# A minibinder against pyridoxamine 5'-phosphate oxidase

The target was pyridoxamine 5'-phosphate oxidase from Actinomycetes.

Target sequence: MVSKIPPAEREALLAEPIISVLSVTAEPGRAPLTTPIWHQYTPGGEVTVLTSPGARKTKLIEAAGRFALCVQDPKTIRYATAEGPVTGIRAVTEEDRLAMARRYLPEETAIAYVKATPQQSENIVISMRPERWNTADFSDLTDELS

The binder was a 70-residue minibinder, starting from this sequence: GKKVSVYVYDTNNDDEEAEKKSEKLAKKYRKEGKKSRKFLAFDGDEILLLLVVISKDGDKIIFIIIIKSN

Co-folded model of the target and the binder:
């Protein structure tokens, strides 16, 4: 049986350093913008992403006032999409960039990456509050098929 | 101690020279039989390829960072 993921577990899944897919409403006549992205999330809190202020995704997020993130975990055969309103935009700090990189890269690689990309110091942090979820857990079905 | 070298190639605006140099350097280290790992960075609106090369004895780390905007 495929089941929905309970609230505490879906927040834990979204918190995993799995590369997410961001989706946001696009211009009339275009499909939604869909792009891989690094994200940060702590259960009970908000989602954050880093982006340049002039990027197409940034302009679309600002125009729509909301976006969605989807994470898929093939190890546990689960996915969670969270969507909600943008709650804040602020200048990025070096600490923000390093914290994000450490989620997805080994320690020495994260440090080298942040130092080598100083142009990203002009980026922004966009925050979103998850309000709606679409989730599935296929683990029970996998047990039935083994 | 480990020796760390960092090479950065900005390949935006169809910079063919930067693309050639980065490919040549990556091929060089792959041919030398050194251990390597590749990462894609999804940080902002750039697609960054991070090639990490570790020498056989672990005493040298080489980062080849290729910057490409979409």
């Amino acid at each position: 049986m495929v089941s929905k993921i309970p609230p505490a577990e879906r927040e834990a899944l979204l918190a995993e350093p799995i590369i997410s897919v961001l989706s946001v409403t696009a211009e009339p006549g275009r499909a939604p913008l869909t792009t891989p992205i690094w994200h940060q999330y702590t259960p009970g809190g908000e989602v954050t992403v880093l982006t340049s202020p002039g990027a197409r995704k940034t302009k679309l997020i600002e125009a729509a006032g909301r976006f969605a993130l989807c994470v898929q975990d093939p190890k546990t055969i689960r996915y969670a999409t969270a969507e909600g309103p943008v709650t804040g935009i602020r200048a990025v700090t070096e600490e923000d960039r390093l914290a994000m990189a450490r989620r997805y890269l080994p320690e020495e690689t994260a440090i080298a990456y942040v130092k080598a990309t100083p142009q990203q110091s002009e980026n922004i942090v966009i925050s979103m509050r998850p309000e709606r979820w679409n989730t599935a857990d296929f683990s029970d079905l996998t047990d039935e098929l083994s | 101690g480990k020796k760390v070298s960092v090479y950065v190639y900005d390949t935006n605006n169809d910079d063919e020279e930067a693309e050639k140099k980065s490919e040549k350097l990556a091929k060089k280290y792959r041919k030398e039989g050194k251990k390597s790992r590749k990462f894609l960075a999804f940080d902002g609106d750039e697609i960054l390829l991070l090639l990490v090369v570790i020498s056989k004895d672990g005493d040298k780390i080489i980062f080849i960072i290729i910057i490409k905007s979409n």

On one side of the target's site lay Ile19, the stretch from Thr35 to Trp38, and the segment from Leu50 to Lys57. On the other lay Arg97, the loop bearing Leu105 and Pro106, and a helix that carried Tyr113 and led on toward Gln120.

All structures, and every judgment of whether binding rose, fell or held, were computed rather than measured. Each step was made on the best design so far, the reference, and compared with it.

## The binder's strands and the loop at Gly44

In step 1, Ala41→Asp made the design a poorer predicted binder than the starting reference. Ala41, on the binder's second strand, had rested against target Trp38 and Tyr113, and the variant could not be placed reliably. A carboxylate was probably costly to bury against those rings.

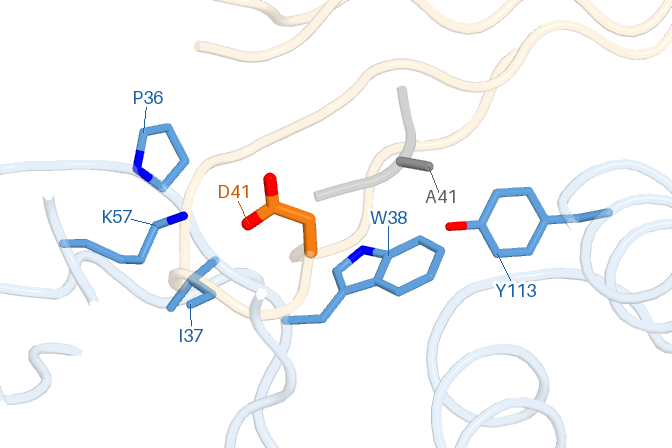
Binder Ala41→Asp, overlaid on the earlier pose, with the old side chain gray, the new one orange and target residues, including Trp38 and Tyr113, blue. In every panel, a dashed line is a polar contact in that particular model; some don't hold up in repeat predictions, and the text doesn't count them.

Step 2, Phe63→Leu, was computed to destabilize binding. Phe63, on the binder's fourth strand, had made no consistent contact with the target, and the variant had no dependable pose, so the contacts offered no explanation.

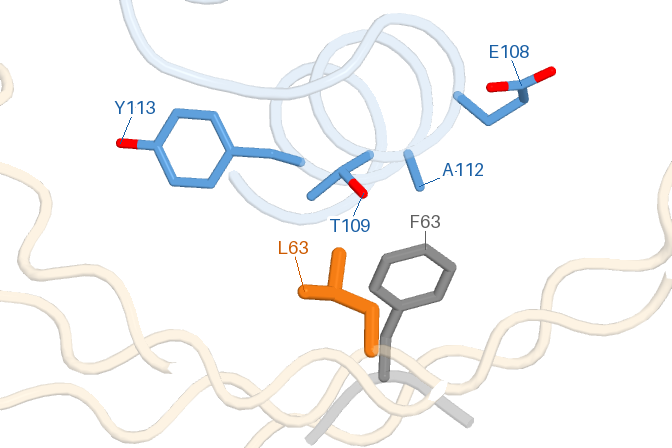
Binder Phe63→Leu, with target Glu108, Thr109, Ala112 and Tyr113.

The predicted effect of Gly44→Asp, in step 3, was weaker binding. The backbone of this binder loop residue had hydrogen-bonded to the backbone of target Leu50 and to target Lys57. No convincing pose emerged with aspartate, perhaps because so close an approach left little room for a side chain.

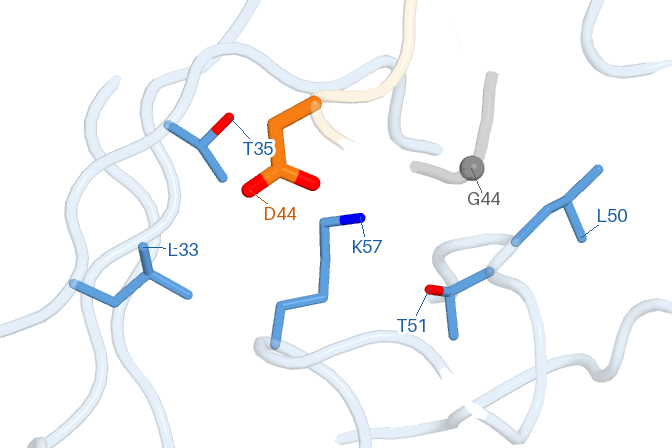
Binder Gly44→Asp, overlaid on the earlier pose, with target Thr35, Leu50, Thr51 and Lys57.

With Phe39→Ala and Asp45→Leu together in step 4, the binder's hold was expected to loosen. Binder Phe39 had covered target Leu105 and Pro106, while binder Asp45 had hydrogen-bonded to target Ser52 and touched Ala55. The variant's placement was uncertain, and either loss could have been responsible. The starting design remained the reference.

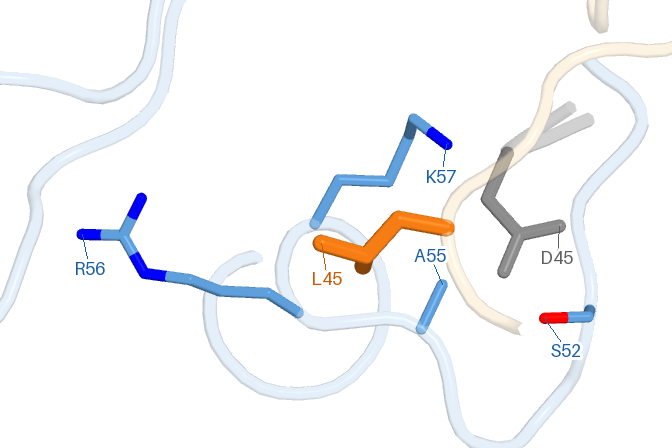
Binder Asp45→Leu, overlaid on the earlier pose, with target Ser52, Ala55 and Lys57.

## Around target Tyr113 and beyond the contact surface

In step 5, Leu40→Phe and Leu48→Asp made a far better predicted binder than the reference, and both were carried forward. Binder position 40 only grazed target Trp38 before and after. On the binder's third strand, Leu48 had leaned on target Tyr113; aspartate kept that contact and added a hydrogen bond.

Elsewhere, binder Asp43 gained a salt bridge to target Arg97 and binder Ile64 met target Tyr113, while binder Gly44 lost its bond to target Lys57. Tyrosine offers a hydroxyl as well as a ring, so a short polar partner plausibly suited it, but the gain could not be assigned to either change alone.

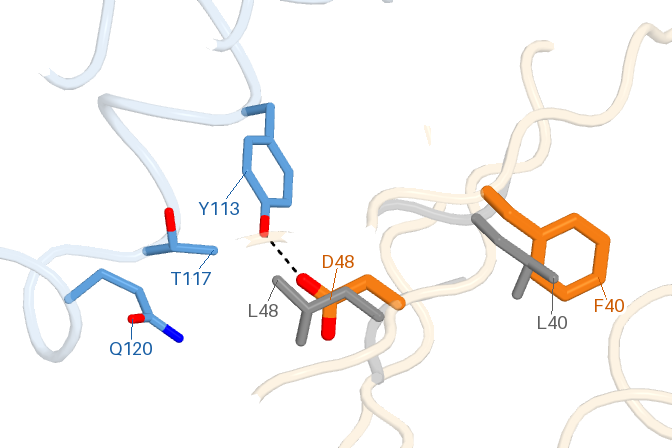
Binder Leu48→Asp and Leu40→Phe, with target Tyr113, Thr117 and Gln120.

Step 6, Asp15→Glu, was modelled as stabilizing for binding and became part of the reference. Neither side chain, on the binder's first helix, engaged the target consistently, which left the gain unexplained.

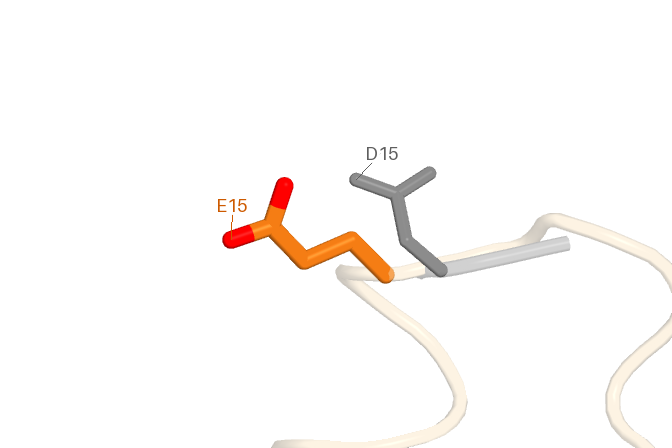
Binder Asp15→Glu, with no target residue near enough to draw.

The expected effect of Val6→Leu, in step 7, was much weaker binding. Both residues, on the binder's first strand, merely brushed target Ala112 and Ala116, so the contacts did not account for it. Valine's β-branched shape may have suited the strand better.

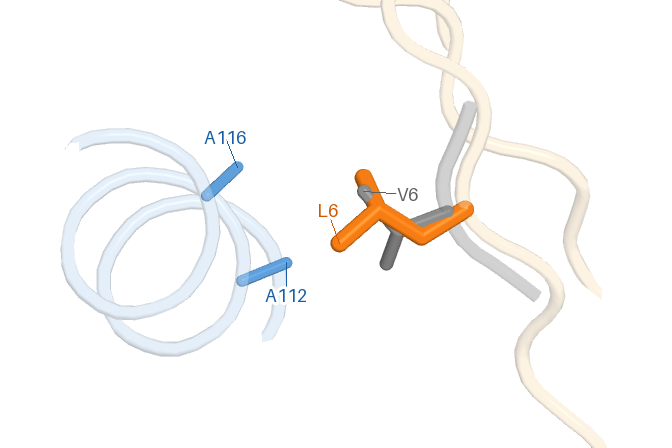
Binder Val6→Leu, with target Ala112 and Ala116.

## The strand and loop beside target Trp38

With Phe42→Val in step 8, the binder's hold was predicted to loosen. Like phenylalanine, valine on the second strand contacted target Ile19, Pro36, Ile37 and Trp38 and made a main-chain hydrogen bond with Trp38. Binder Asp43 lost its hydrogen bond to target Tyr113, though that need not have been the cause. Valine may simply have covered the hydrophobic patch less fully.

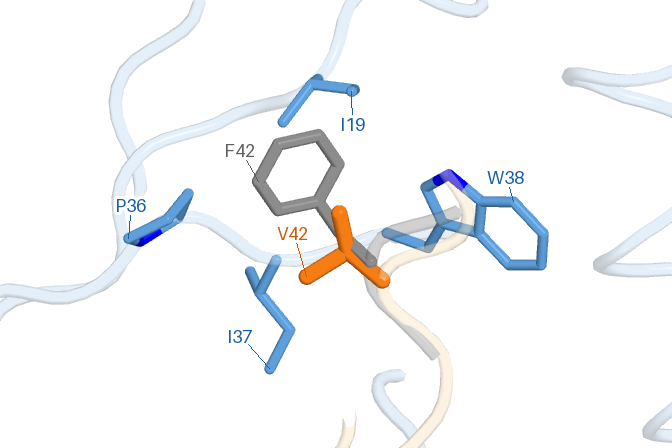
Binder Phe42→Val, with target Ile19, Pro36, Ile37 and Trp38.

In step 9, Phe42→Met and Asp43→Ser gave a poorer predicted binder than the reference. Methionine retained the contacts of Phe42. Serine still touched target Trp38 and hydrogen-bonded to Gln120, but gave up aspartate's links to target Arg97 and Tyr113. In the binder's loop, Gly44 gained backbone bonds to target Leu50 and Lys57, while Asp45 lost its bond to the backbone of target Ser52. Serine may have been too short, although the paired changes could not be separated.

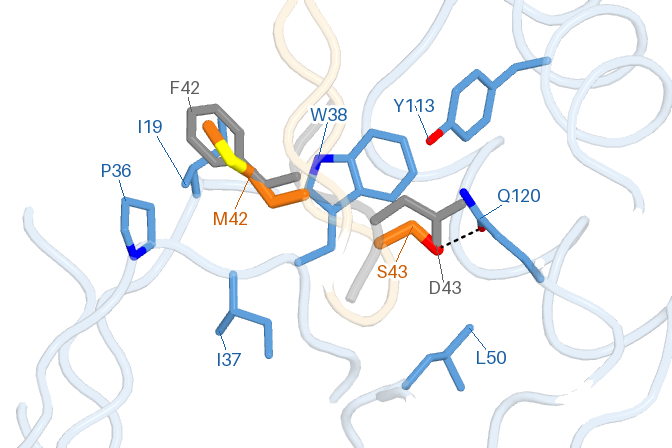
Binder Phe42→Met and Asp43→Ser, with target Ile19, Trp38, Tyr113 and Gln120.

Step 10, Gly44→Leu, was computed to be strongly destabilizing for binding. The binder's glycine had lain just within reach of target Ile37, Leu50, Thr51 and Lys57, and the variant found no reliable pose. Since a nonpolar residue had now fared badly as well as an acidic one, space or backbone shape seemed a likelier constraint than charge.

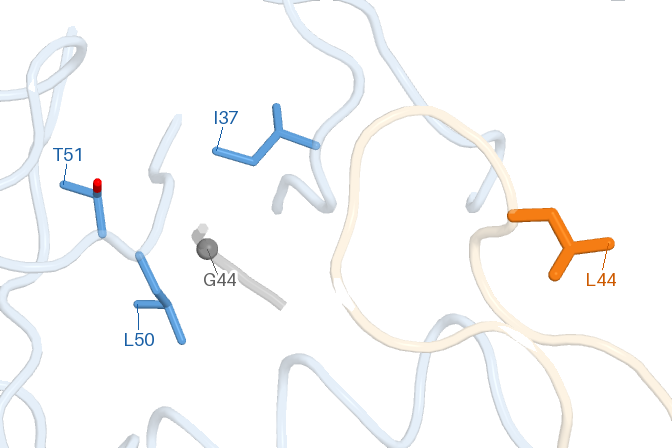
Binder Gly44→Leu, overlaid on the earlier pose, with target Ile37, Leu50 and Thr51.

## The third and fourth strands and the nearby loop

The predicted effect of Asp48→Tyr, in step 11, was much weaker binding. The new ring lay against target Tyr113 and Thr117 and hydrogen-bonded to Gln119 and Gln120. However, aspartate's hydrogen bond to target Tyr113 was gone, and binder Asp43 no longer packed against target Gln120. The added contacts apparently did not compensate for replacing a compact partner of Tyr113.

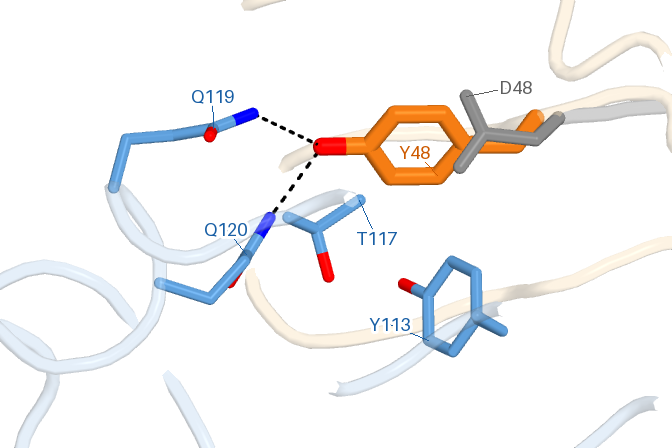
Binder Asp48→Tyr, with target Tyr113, Thr117, Gln119 and Gln120.

With Ile66→Lys in step 12, the binder's hold was expected to tighten, and the change was kept. Neither residue at this fourth-strand position made lasting contact with the target. Binder Ile64 gained contact with target Thr117, while target Gln120 lost its packing with binder Asp43 and its hydrogen bond with binder Glu46. The benefit was presumably indirect.

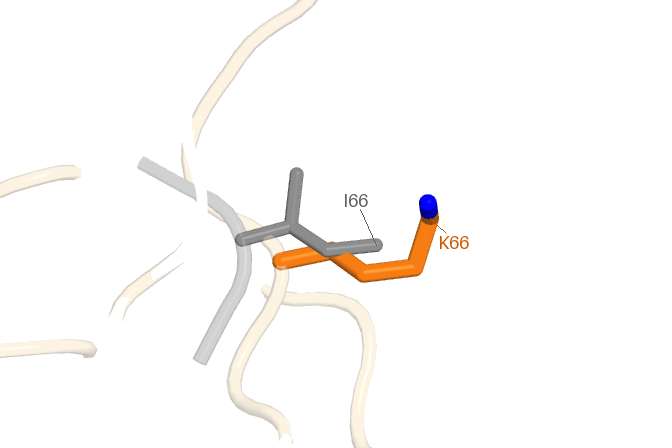
Binder Ile66→Lys, with no target residue near enough to draw.

In step 13, Gly44→Trp made a far poorer predicted binder than the new reference. Glycine had skimmed target Ile37, Leu50 and Lys57, and with tryptophan the binder could not be positioned with any certainty. As with aspartate and leucine, this suggested a loop that depended on glycine's size or flexibility.

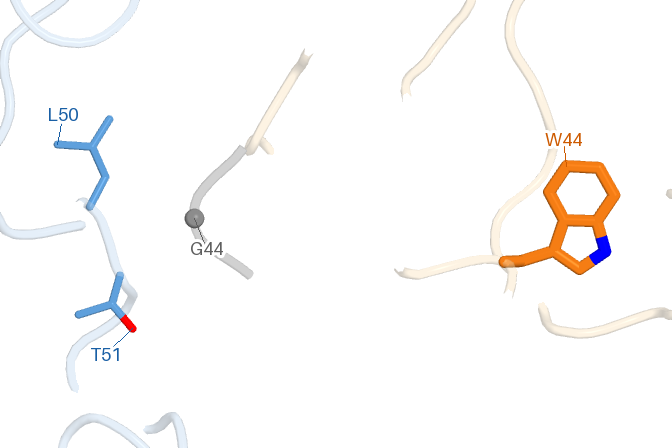
Binder Gly44→Trp, overlaid on the earlier pose, with target Leu50 and Thr51.

Step 14, Ile64→Phe, was modelled as strongly destabilizing for binding. From the binder's fourth strand, isoleucine had sat against target Tyr113 and Thr117; phenylalanine met Ala112, Tyr113 and Ala116. Binder Asp43 lost its salt bridge to target Arg97, and binder Asp48 its packing against Tyr113, although contacts with target Gln120 and Leu50 returned. The larger ring may have shifted how the sheet sat on the target helix.

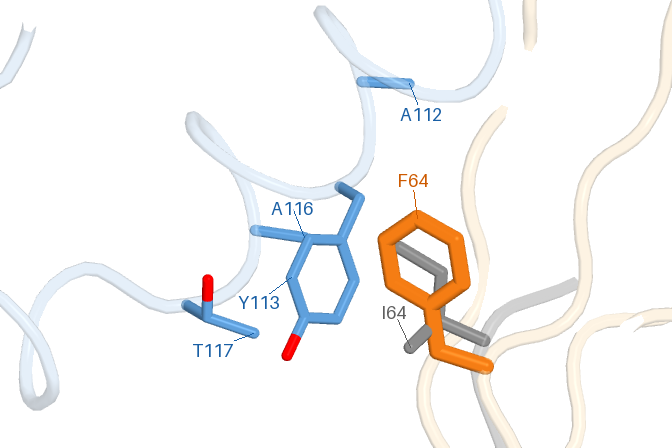
Binder Ile64→Phe, with target Ala112, Tyr113, Ala116 and Thr117.

## The second strand between target Ile19 and Arg97

The computed effect of Asp43→Glu, in step 15, was weaker binding. Glutamate preserved the salt bridge to target Arg97 and the hydrogen bond to Tyr113, and also reached target Leu50 and Gln120. Binder Gly44 and Glu46 gained contacts too. But binder Asp48 lost its hydrogen bond to target Tyr113, and binder Ile64 left target Thr117, so accommodating the longer acid may have disturbed its neighbours.

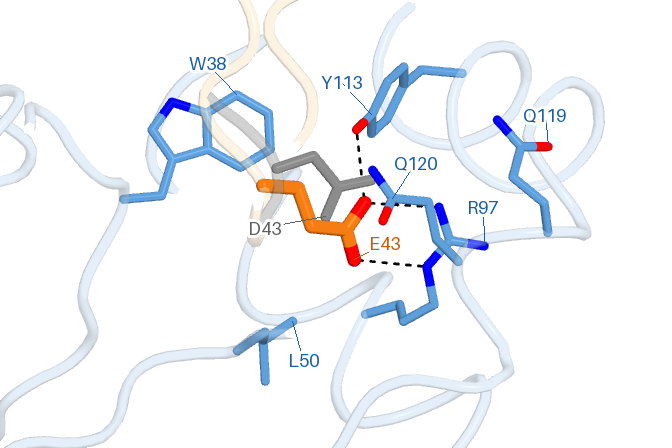
Binder Asp43→Glu, with target Trp38, Leu50, Arg97, Tyr113 and Gln120.

With Phe42→Ile in step 16, the binder's hold was predicted to stay about the same, and the reference kept phenylalanine. Isoleucine covered the same target residues, though without the main-chain bond to Trp38. Binder Asp43 lost its hydrogen bond to target Tyr113 just as it had with valine, which pointed to hydrophobic bulk as the likelier difference between those two variants.

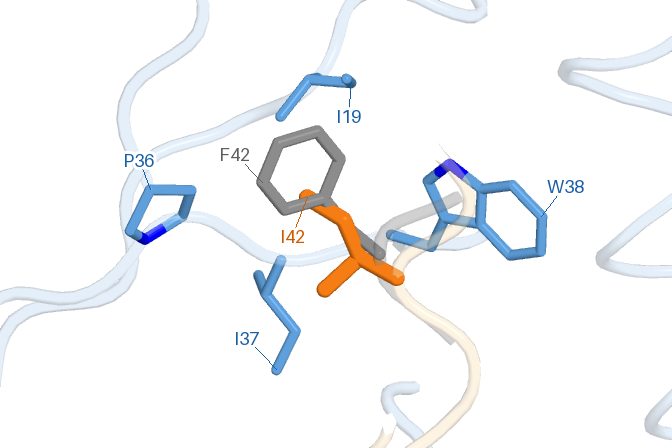
Binder Phe42→Ile, with target Ile19, Pro36, Ile37 and Trp38.

In step 17, Asp43→Met gave a binder predicted to be roughly equivalent to the reference, and it was not carried forward. Methionine surrendered the salt bridge and hydrogen bond but nestled against target Trp38, Arg97, Met100, Ala101 and Tyr113. Nonpolar packing could apparently stand in for the polar links.

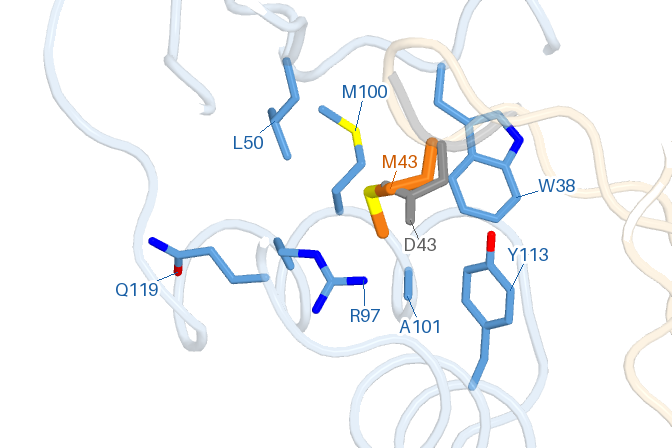
Binder Asp43→Met, with target Trp38, Arg97, Met100, Ala101 and Tyr113.

## The interface as a whole

The best design came from step 12 and carried Asp15→Glu, Leu40→Phe, Leu48→Asp and Ile66→Lys. It was predicted to bind far better than the start, with a confidently modelled interface.

Final sequence: GKKVSVYVYDTNNDEEEAEKKSEKLAKKYRKEGKKSRKFFAFDGDEIDLLLVVISKDGDKIIFIIKIKSN

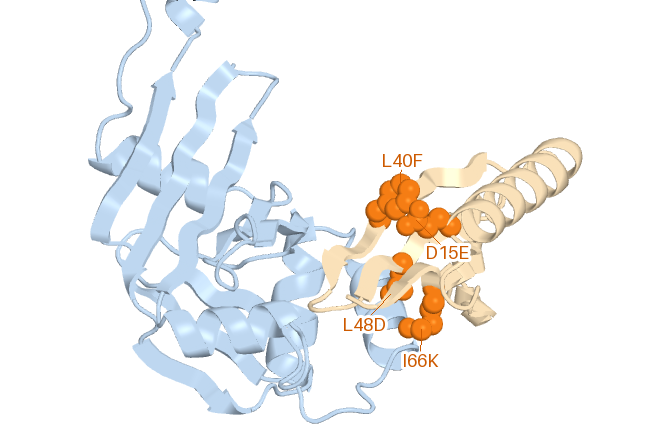
The final complex, with the target pale blue, the binder pale orange and the side chains that differ from the start as orange spheres.

The predictions favored a binder sheet that surrounded target Tyr113 with compact or aliphatic side chains: Ala41, Asp43, Asp48, Leu50 and Ile64. Binder position 42 needed a sizeable hydrophobic residue, phenylalanine or isoleucine, on the patch around target Trp38, while position 43 accepted aspartate or methionine. Binder Phe39 covered target Leu105 and Pro106, and binder Asp45 and Lys60 formed salt bridges with target Lys57 and Glu108, respectively, though none of the three was tested alone.

In the binder, the predictions also favored keeping Gly44, Val6 and Phe63, and disfavored aspartate at 41, valine at 42, glutamate at 43 and the aromatic rings tried at 48 and 64. Extra contacts alone did not ensure stronger predicted binding, and binder Glu15 and Lys66 were preferred without steadily touching the target at all.